The target was the CRISPR-associated endoribonuclease Cas2: MYVIVCYDIEVERVAKALKICRKYLNWVQNSVFEGQITRGNLERLKHELSKIVKDSDSIRFYIFQSEDVFELEILGQDKCMNDLII

The starting binder was a nanobody (VHH): QVQLVESGGALVQPGGSLRLSCAASGFISSIVLMRWYRQAPGKEREWVAAILVEMGITTYEDSVKGRFTISRDDARNTVYLQMNSLKPEDTAVYYCAADTRTGYGTKYRVRVNQHWGQGTQVTVSS

A model of the two together, with the target as the first chain:
């Protein structure tokens, strides 16, 4: 499956998040990673990130495994929804 | 409810450039991803490019990489497709589509291609 991960994590923990994500995915831009991943490795990635994420952080997973529907999953709070002024 | 309107299709010579627009209106806060598709006569509709609206992350079909650029104008609620180095095989009706969320919270589904525009004709010919 293909996954895009974007995160908004406090500076004290953002270096850890980057180190975790680049084990599984390709860096695209600041706080954004993407690539092909297995379900098992996605669960490992989520587990590792869950150990560092706090209520003030936000990590979004865009999970593409079907052509008609994809999943959005969030660890922490959904900060990106609060900025949907376009 | 979301409405999409494409514009900018034209007749252009090979090697030329063209910019398509997709203006969104209605419940645009539900849009997660905007996509461009194209359909040549007698062929299946094919995906061209996509942009993740919130983050501006773009992806492209291999045959258009380096020639086409998808971008957005948040103030106008409009997505663009800049097409450079146009070839006769780029001739098609170009459609924009929107993927919209079905809910809120920490886990929800997004419906792919829930809304479509009417299409705009691009013709690349000598």
């Amino acid at each position: 499956m293909y996954v895009i991960v974007c995160y908004d994590i406090e500076v004290e923990r953002v270096a850890k998040a980057l180190k975790i994500c680049r084990k599984y995915l390709n860096w695209v831009q600041n706080s954004v990673f993407e690539g092909q991943i297995t379900r098992g490795n996605l669960e490992r990635l989520k587990h590792e990130l869950s150990k560092i994420v706090k209520d003030s952080d936000s990590i979004r997973f865009y999970i593409f495994q079907s052509e008609d529907v994809f999943e959005l999953e969030i660890l922490g709070q959904d900060k990106c929804m609060n900025d949907l002024i376009i | 409810q979301v409405q999409l309107v494409e514009s900018g299709g034209a007749l252009v010579q090979p090697g030329g450039s063209l910019r398509l627009s997709c203006a969104a209106s209605g419940f645009i806060s539900s849009i997660v991803l905007m996509r461009w598709y194209r359909q040549a006569p007698g062929k299946e509709r094919e995906w061209v490019a996509a942009i993740l609206v919130e983050m501006g992350i773009t992806t492209y079909e291999d045959s258009v990489k380096g020639r086409f650029t998808i971008s957005r104008d948040d103030a106008r609620n409009t997505v663009y497709l800049q097409m450079n180095s146009l070839k006769p095989e780029d001739t098609a009706v170009y459609y924009c589509a929107a993927d919209t969320r079905t809910g809120y919270g920490t886990k929800y589904r997004v419906r792919v291609n829930q809304h479509w525009g009417q299409g705009t004709q691009v013709t690349v010919s000598s």

The site lay mostly on the target's β-strands. CDR3 ran alongside target residues 68–74, pairing with them through backbone hydrogen bonds, while CDR1 and CDR2 met a largely hydrophobic surface that included target C6, V32, Y62 and F70. Numbering is sequential along each chain and follows no antibody scheme. Every structure and every verdict on binding here was computed rather than measured.

## Candidate 1: V110R/V112H

Making the CDR3 changes V110R/V112H brought a large predicted loss against the starting design. Both valines had lain against target F70 and formed backbone hydrogen bonds, V110 to target F70 and V112 to target D68. The candidate could not be placed reliably. Larger, polar side chains may have disrupted the strand pairing, though neither change was tested alone.

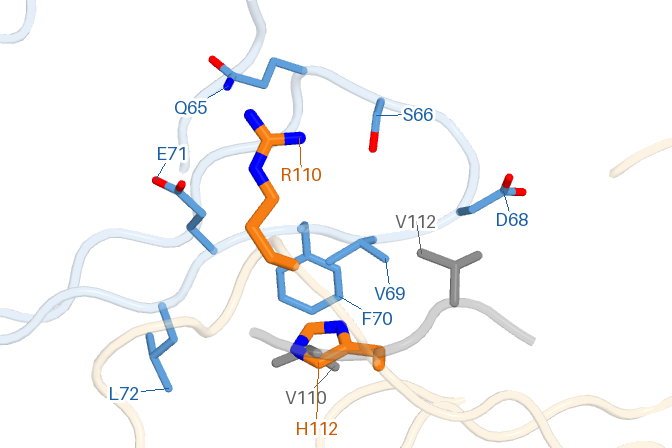
V110R/V112H laid onto the earlier pose near target D68, V69 and F70, with old side chains gray, new ones orange and target residues blue. Throughout, dashed lines are the polar contacts of just the one model drawn; the description keeps to bonds found in a majority of the models.

## Candidate 2: I57Y

With I57Y in CDR2, the candidate far outperformed the starting design in silico and became the incumbent. Isoleucine had reached only target V32. Tyrosine also covered target I4, V28 and Q29 and hydrogen-bonded to target E34, suggesting that a ring with a polar tip suited this hydrophobic patch and its acidic edge.

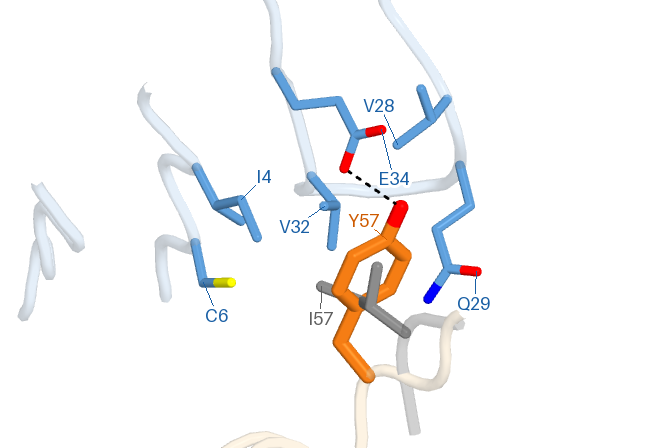
I57Y beside target I4, V28, Q29, V32 and E34.

## Candidate 3: S29M/R109W

The S29M/R109W candidate was expected to be a weaker binder than the incumbent. In CDR1, serine had grazed target D83, and methionine found no lasting partner. In CDR3, arginine had rested on target V69, whereas tryptophan only brushed target E71, L72 and E73. The binder shifted, gaining hydrogen bonds to the backbone of target E67 but losing the one from binder T106 to target I74. Either change could have been responsible.

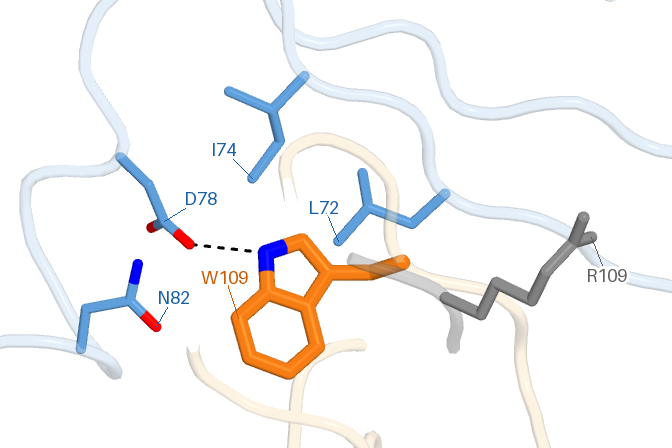
R109W near target L72 and I74, with the old binder laid onto the new pose.

## Candidate 4: V53A/Y57D

V53A/Y57D, both in CDR2, underperformed by a wide margin in silico. Binder V53 had made no regular contact, while Y57 had spanned the patch around target I4 and V32. No dependable binding mode emerged. A short, negative aspartate near target E34 was a plausible cause, but an effect of V53A could not be excluded.

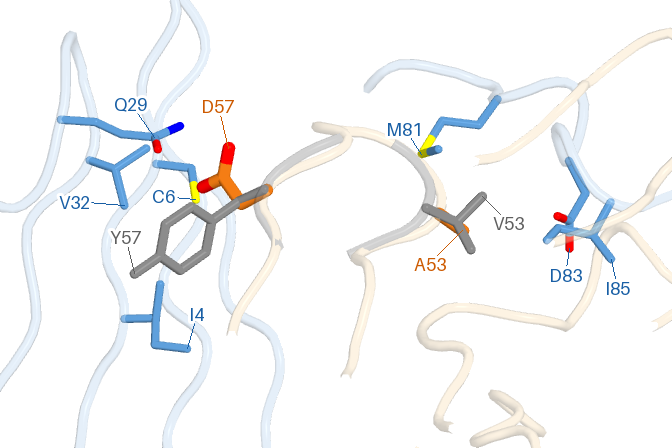
V53A/Y57D laid onto the earlier pose, with target I4, Q29, V32 and M81.

## Candidate 5: Y57R

A large predicted loss followed from Y57R. Arginine formed a salt bridge with target E34, but the ring's contacts with target I4, V28, Q29 and V32 disappeared and the binder moved. Pairing with the acid apparently could not make up for uncovering the surface beside it.

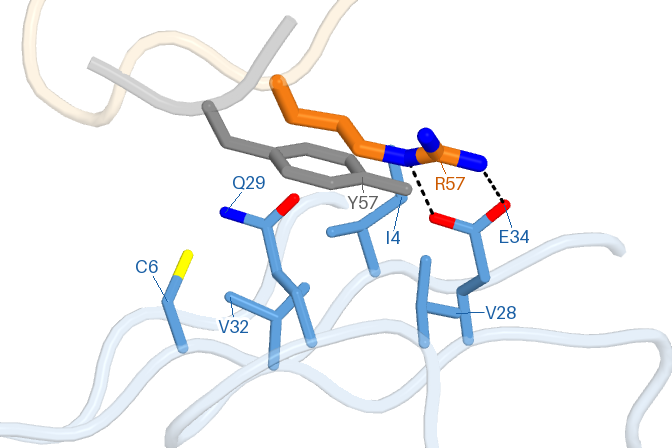
Y57R among target I4, V28, V32 and E34.

## Candidate 6: M34V

M34V left predicted binding essentially unchanged and was not carried forward. Neither methionine nor valine at this CDR1 position kept contact with the target, consistent with a side chain that played little part in the interface.

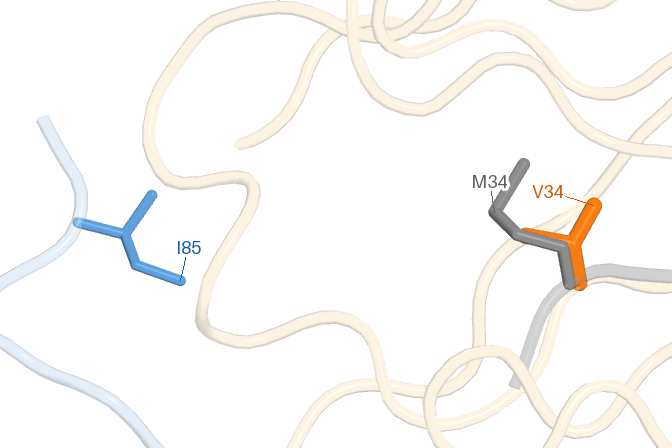
M34V shown with target I85.

## Candidate 7: Y57V

The Y57V candidate underperformed the incumbent in silico. Like the original isoleucine, valine touched only target V32. Hydrophobic character alone seemed insufficient here, since a small branched side chain offered neither tyrosine's reach nor its hydrogen bond to target E34.

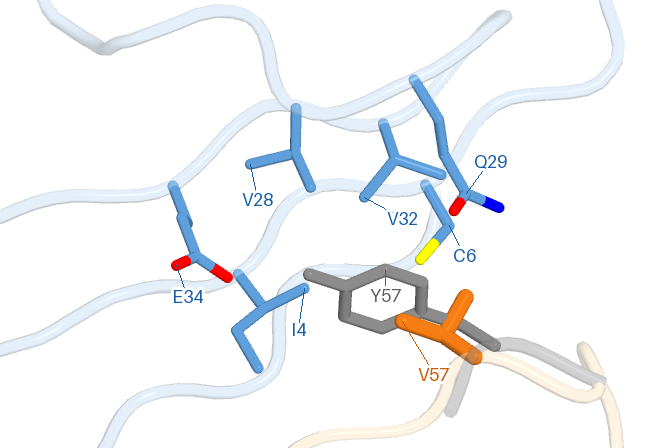
Y57V facing target I4, Q29, V32 and E34.

## Candidate 8: Y108F

Y108F in CDR3 gave a predicted gain and joined I57Y in the incumbent. Phenylalanine kept both the backbone hydrogen bond and the side-chain contact with target L72, and also reached target I74. Removing the hydroxyl probably let the ring settle more closely against these two aliphatic residues.

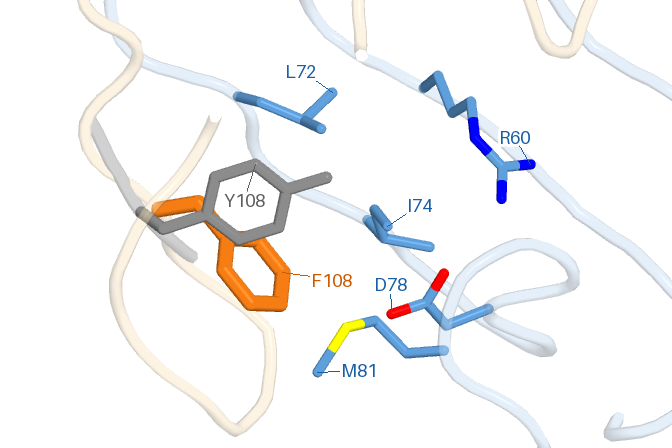
Y108F next to target L72 and I74.

## Candidate 9: V32T

With V32T in its CDR1, the nanobody was expected to be a much weaker binder. Binder V32 had nestled against target Y62, F70 and L72, and the threonine version had no trustworthy placement. The two side chains are nearly the same shape, so the likely cost was burying a hydroxyl among nonpolar groups.

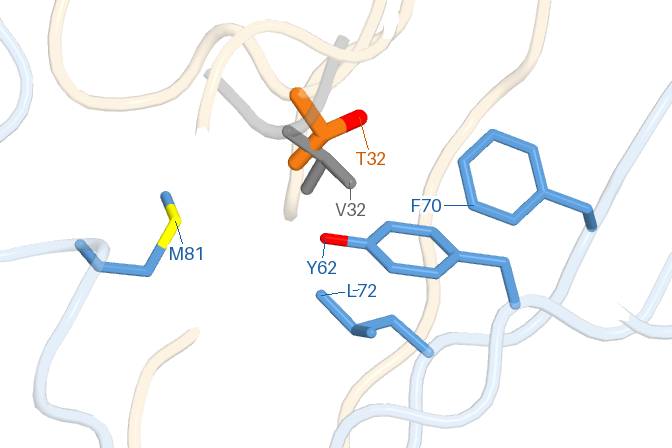
Binder change V32T amid target Y62, F70 and L72.

## Candidate 10: R101Y

The CDR3 change R101Y underperformed heavily in silico. Arginine had formed a salt bridge with D78 in a target loop, whereas tyrosine held no contact and the binder changed position. The charge pair may have helped to fix the binder's orientation.

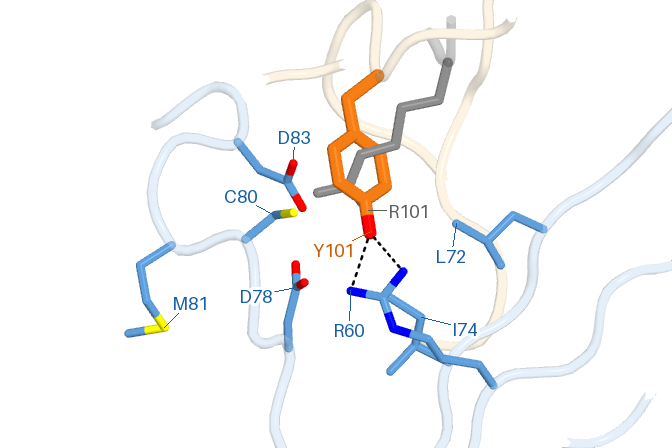
R101Y in the vicinity of target R60, I74 and D78.

## Candidate 11: M55E

For M55E in CDR2, the predicted loss was large. Methionine had lain against target C6, Y7 and R60, and with glutamate the complex could not be modelled with confidence. Although target R60 offered a possible opposite charge, the spot seemed to favor a flexible nonpolar chain.

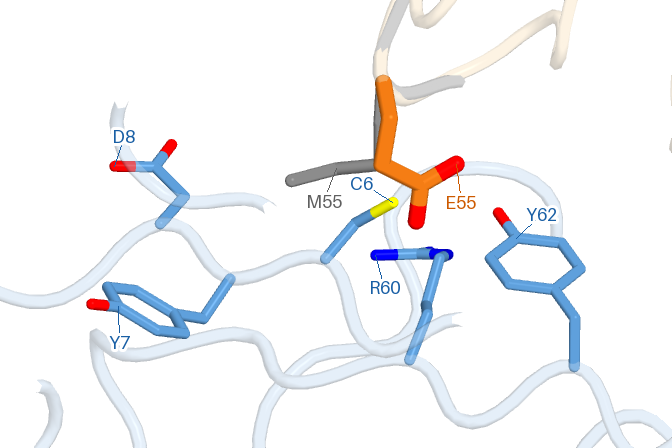
M55E laid onto the earlier pose beside target C6, Y7, D8 and R60.

## Candidate 12: L33Q

L33Q in CDR1 was expected to make a far weaker binder. Leucine had only skimmed target F70, yet the glutamine version had no well-defined position on the target. So light a contact did not explain the size of the loss.

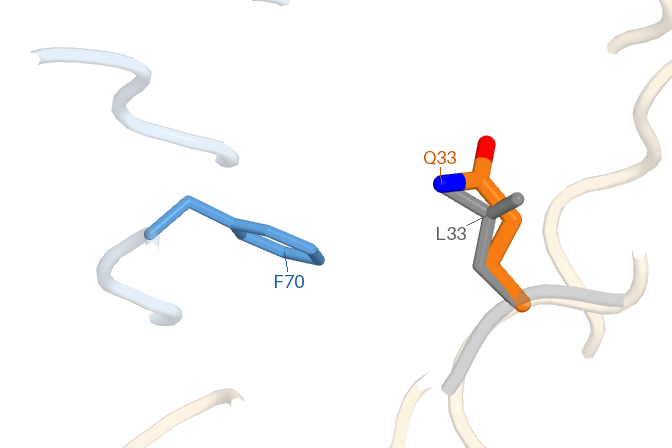
L33Q laid onto the earlier pose near target F70.

## Candidate 13: F27L/Y104S

Together, F27L/Y104S outperformed the incumbent in silico, and both were carried forward. In CDR1, leucine gave up the contact that phenylalanine had made with target I86. In CDR3, position 104 had no consistent partner before or after. The contacts did not account for the gain, and neither change could be credited separately.

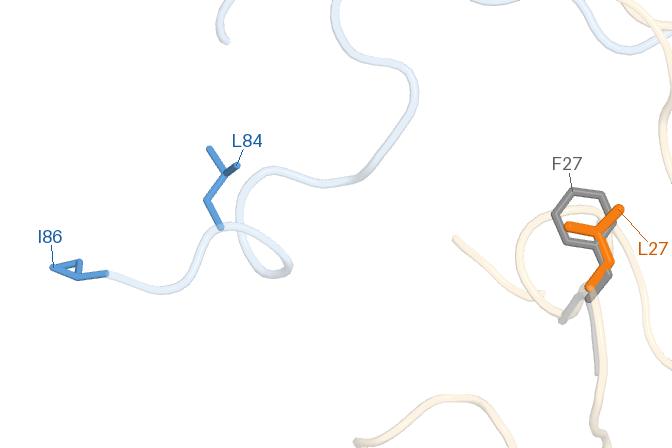
F27L with target L84 and I86.

## Candidate 14: L33Y

L33Y produced a steep predicted loss. Leucine's glancing contact with target F70 again offered little explanation, and the candidate's placement was uncertain. Since glutamine and tyrosine both fared poorly, leucine's size and nonpolar character may have mattered for the shape of the binder's own loops.

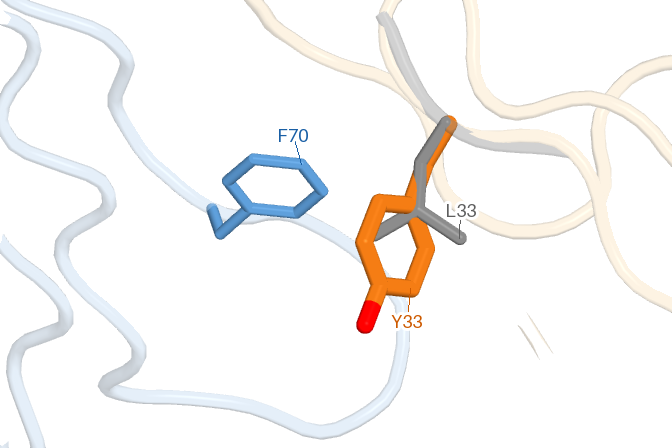
L33Y overlaid on the earlier pose, alongside target F70.

## Candidate 15: Y57W

A weaker binder was expected from Y57W. Tryptophan retained the hydrogen bond to target E34 and the contact with target I4, but lost target V28, Q29 and V32, and neighboring contacts rearranged. The larger ring system apparently fitted the patch less well than tyrosine.

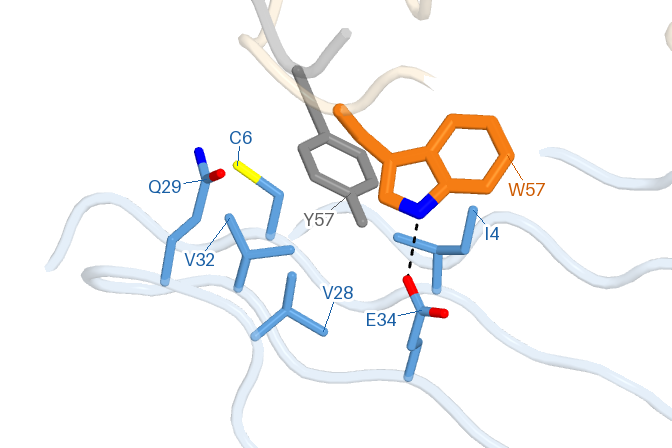
Y57W set against target I4, V28, Q29, V32 and E34.

## Candidate 16: M55I/F108Y

The pair M55I/F108Y underperformed in silico. Isoleucine kept target C6 but exchanged target Y7 and R60 for C80, and the restored tyrosine no longer reached target I74. Binder E54 gained a salt bridge to target R60 and a hydrogen bond to target Y62, evidently without compensating. The earlier Y108F result suggested that the reversal contributed, leaving the effect of M55I unresolved.

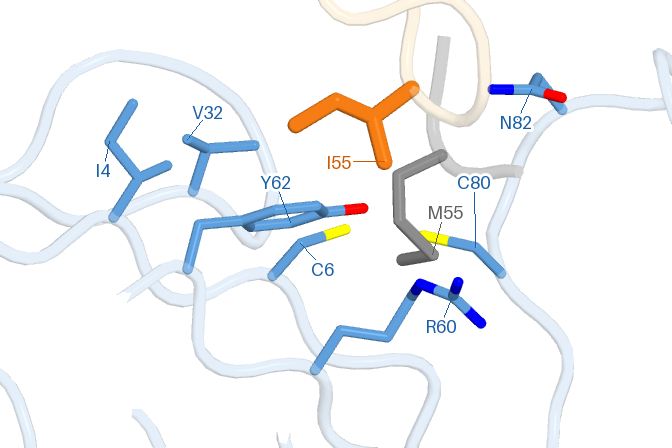
M55I surrounded by target C6, R60, Y62 and C80.

## The best design and what the predictions favored

Candidate 13 was the best overall. It carried F27L/I57Y/Y104S/Y108F and was expected to be a much stronger binder than the starting design.

Its sequence was: QVQLVESGGALVQPGGSLRLSCAASGLISSIVLMRWYRQAPGKEREWVAAILVEMGYTTYEDSVKGRFTISRDDARNTVYLQMNSLKPEDTAVYYCAADTRTGSGTKFRVRVNQHWGQGTQVTVSS

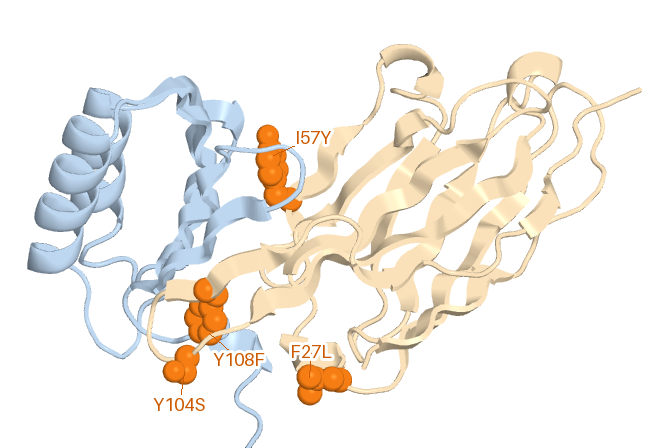
The whole final complex, with the target pale blue, the binder pale orange and the side chains that differ from the start as orange spheres.

The predictions favored a CDR3 that paired with the target's backbone, using binder T106, F108, V110 and V112 against target I74, L72, F70 and D68, respectively. Phenylalanine was preferred to tyrosine at binder position 108, and the valines at 110 and 112 to a bulkier polar pair. Arginine at 101 supplied a salt bridge to target D78.

In CDR2, tyrosine was the best residue tried at 57, combining broad coverage around target I4 and V32 with a hydrogen bond to target E34. Small aliphatic residues, arginine and tryptophan each supplied only part of that. Nonpolar side chains were favored nearby: binder M55 against target C6, Y7 and R60, binder V32 against target Y62, F70 and L72, and binder L33 despite its slight contact. By these predictions, the things to avoid were added polarity at binder positions 32, 33 and 55, loss of the charge pair at 101, and giving up the tyrosine at 57.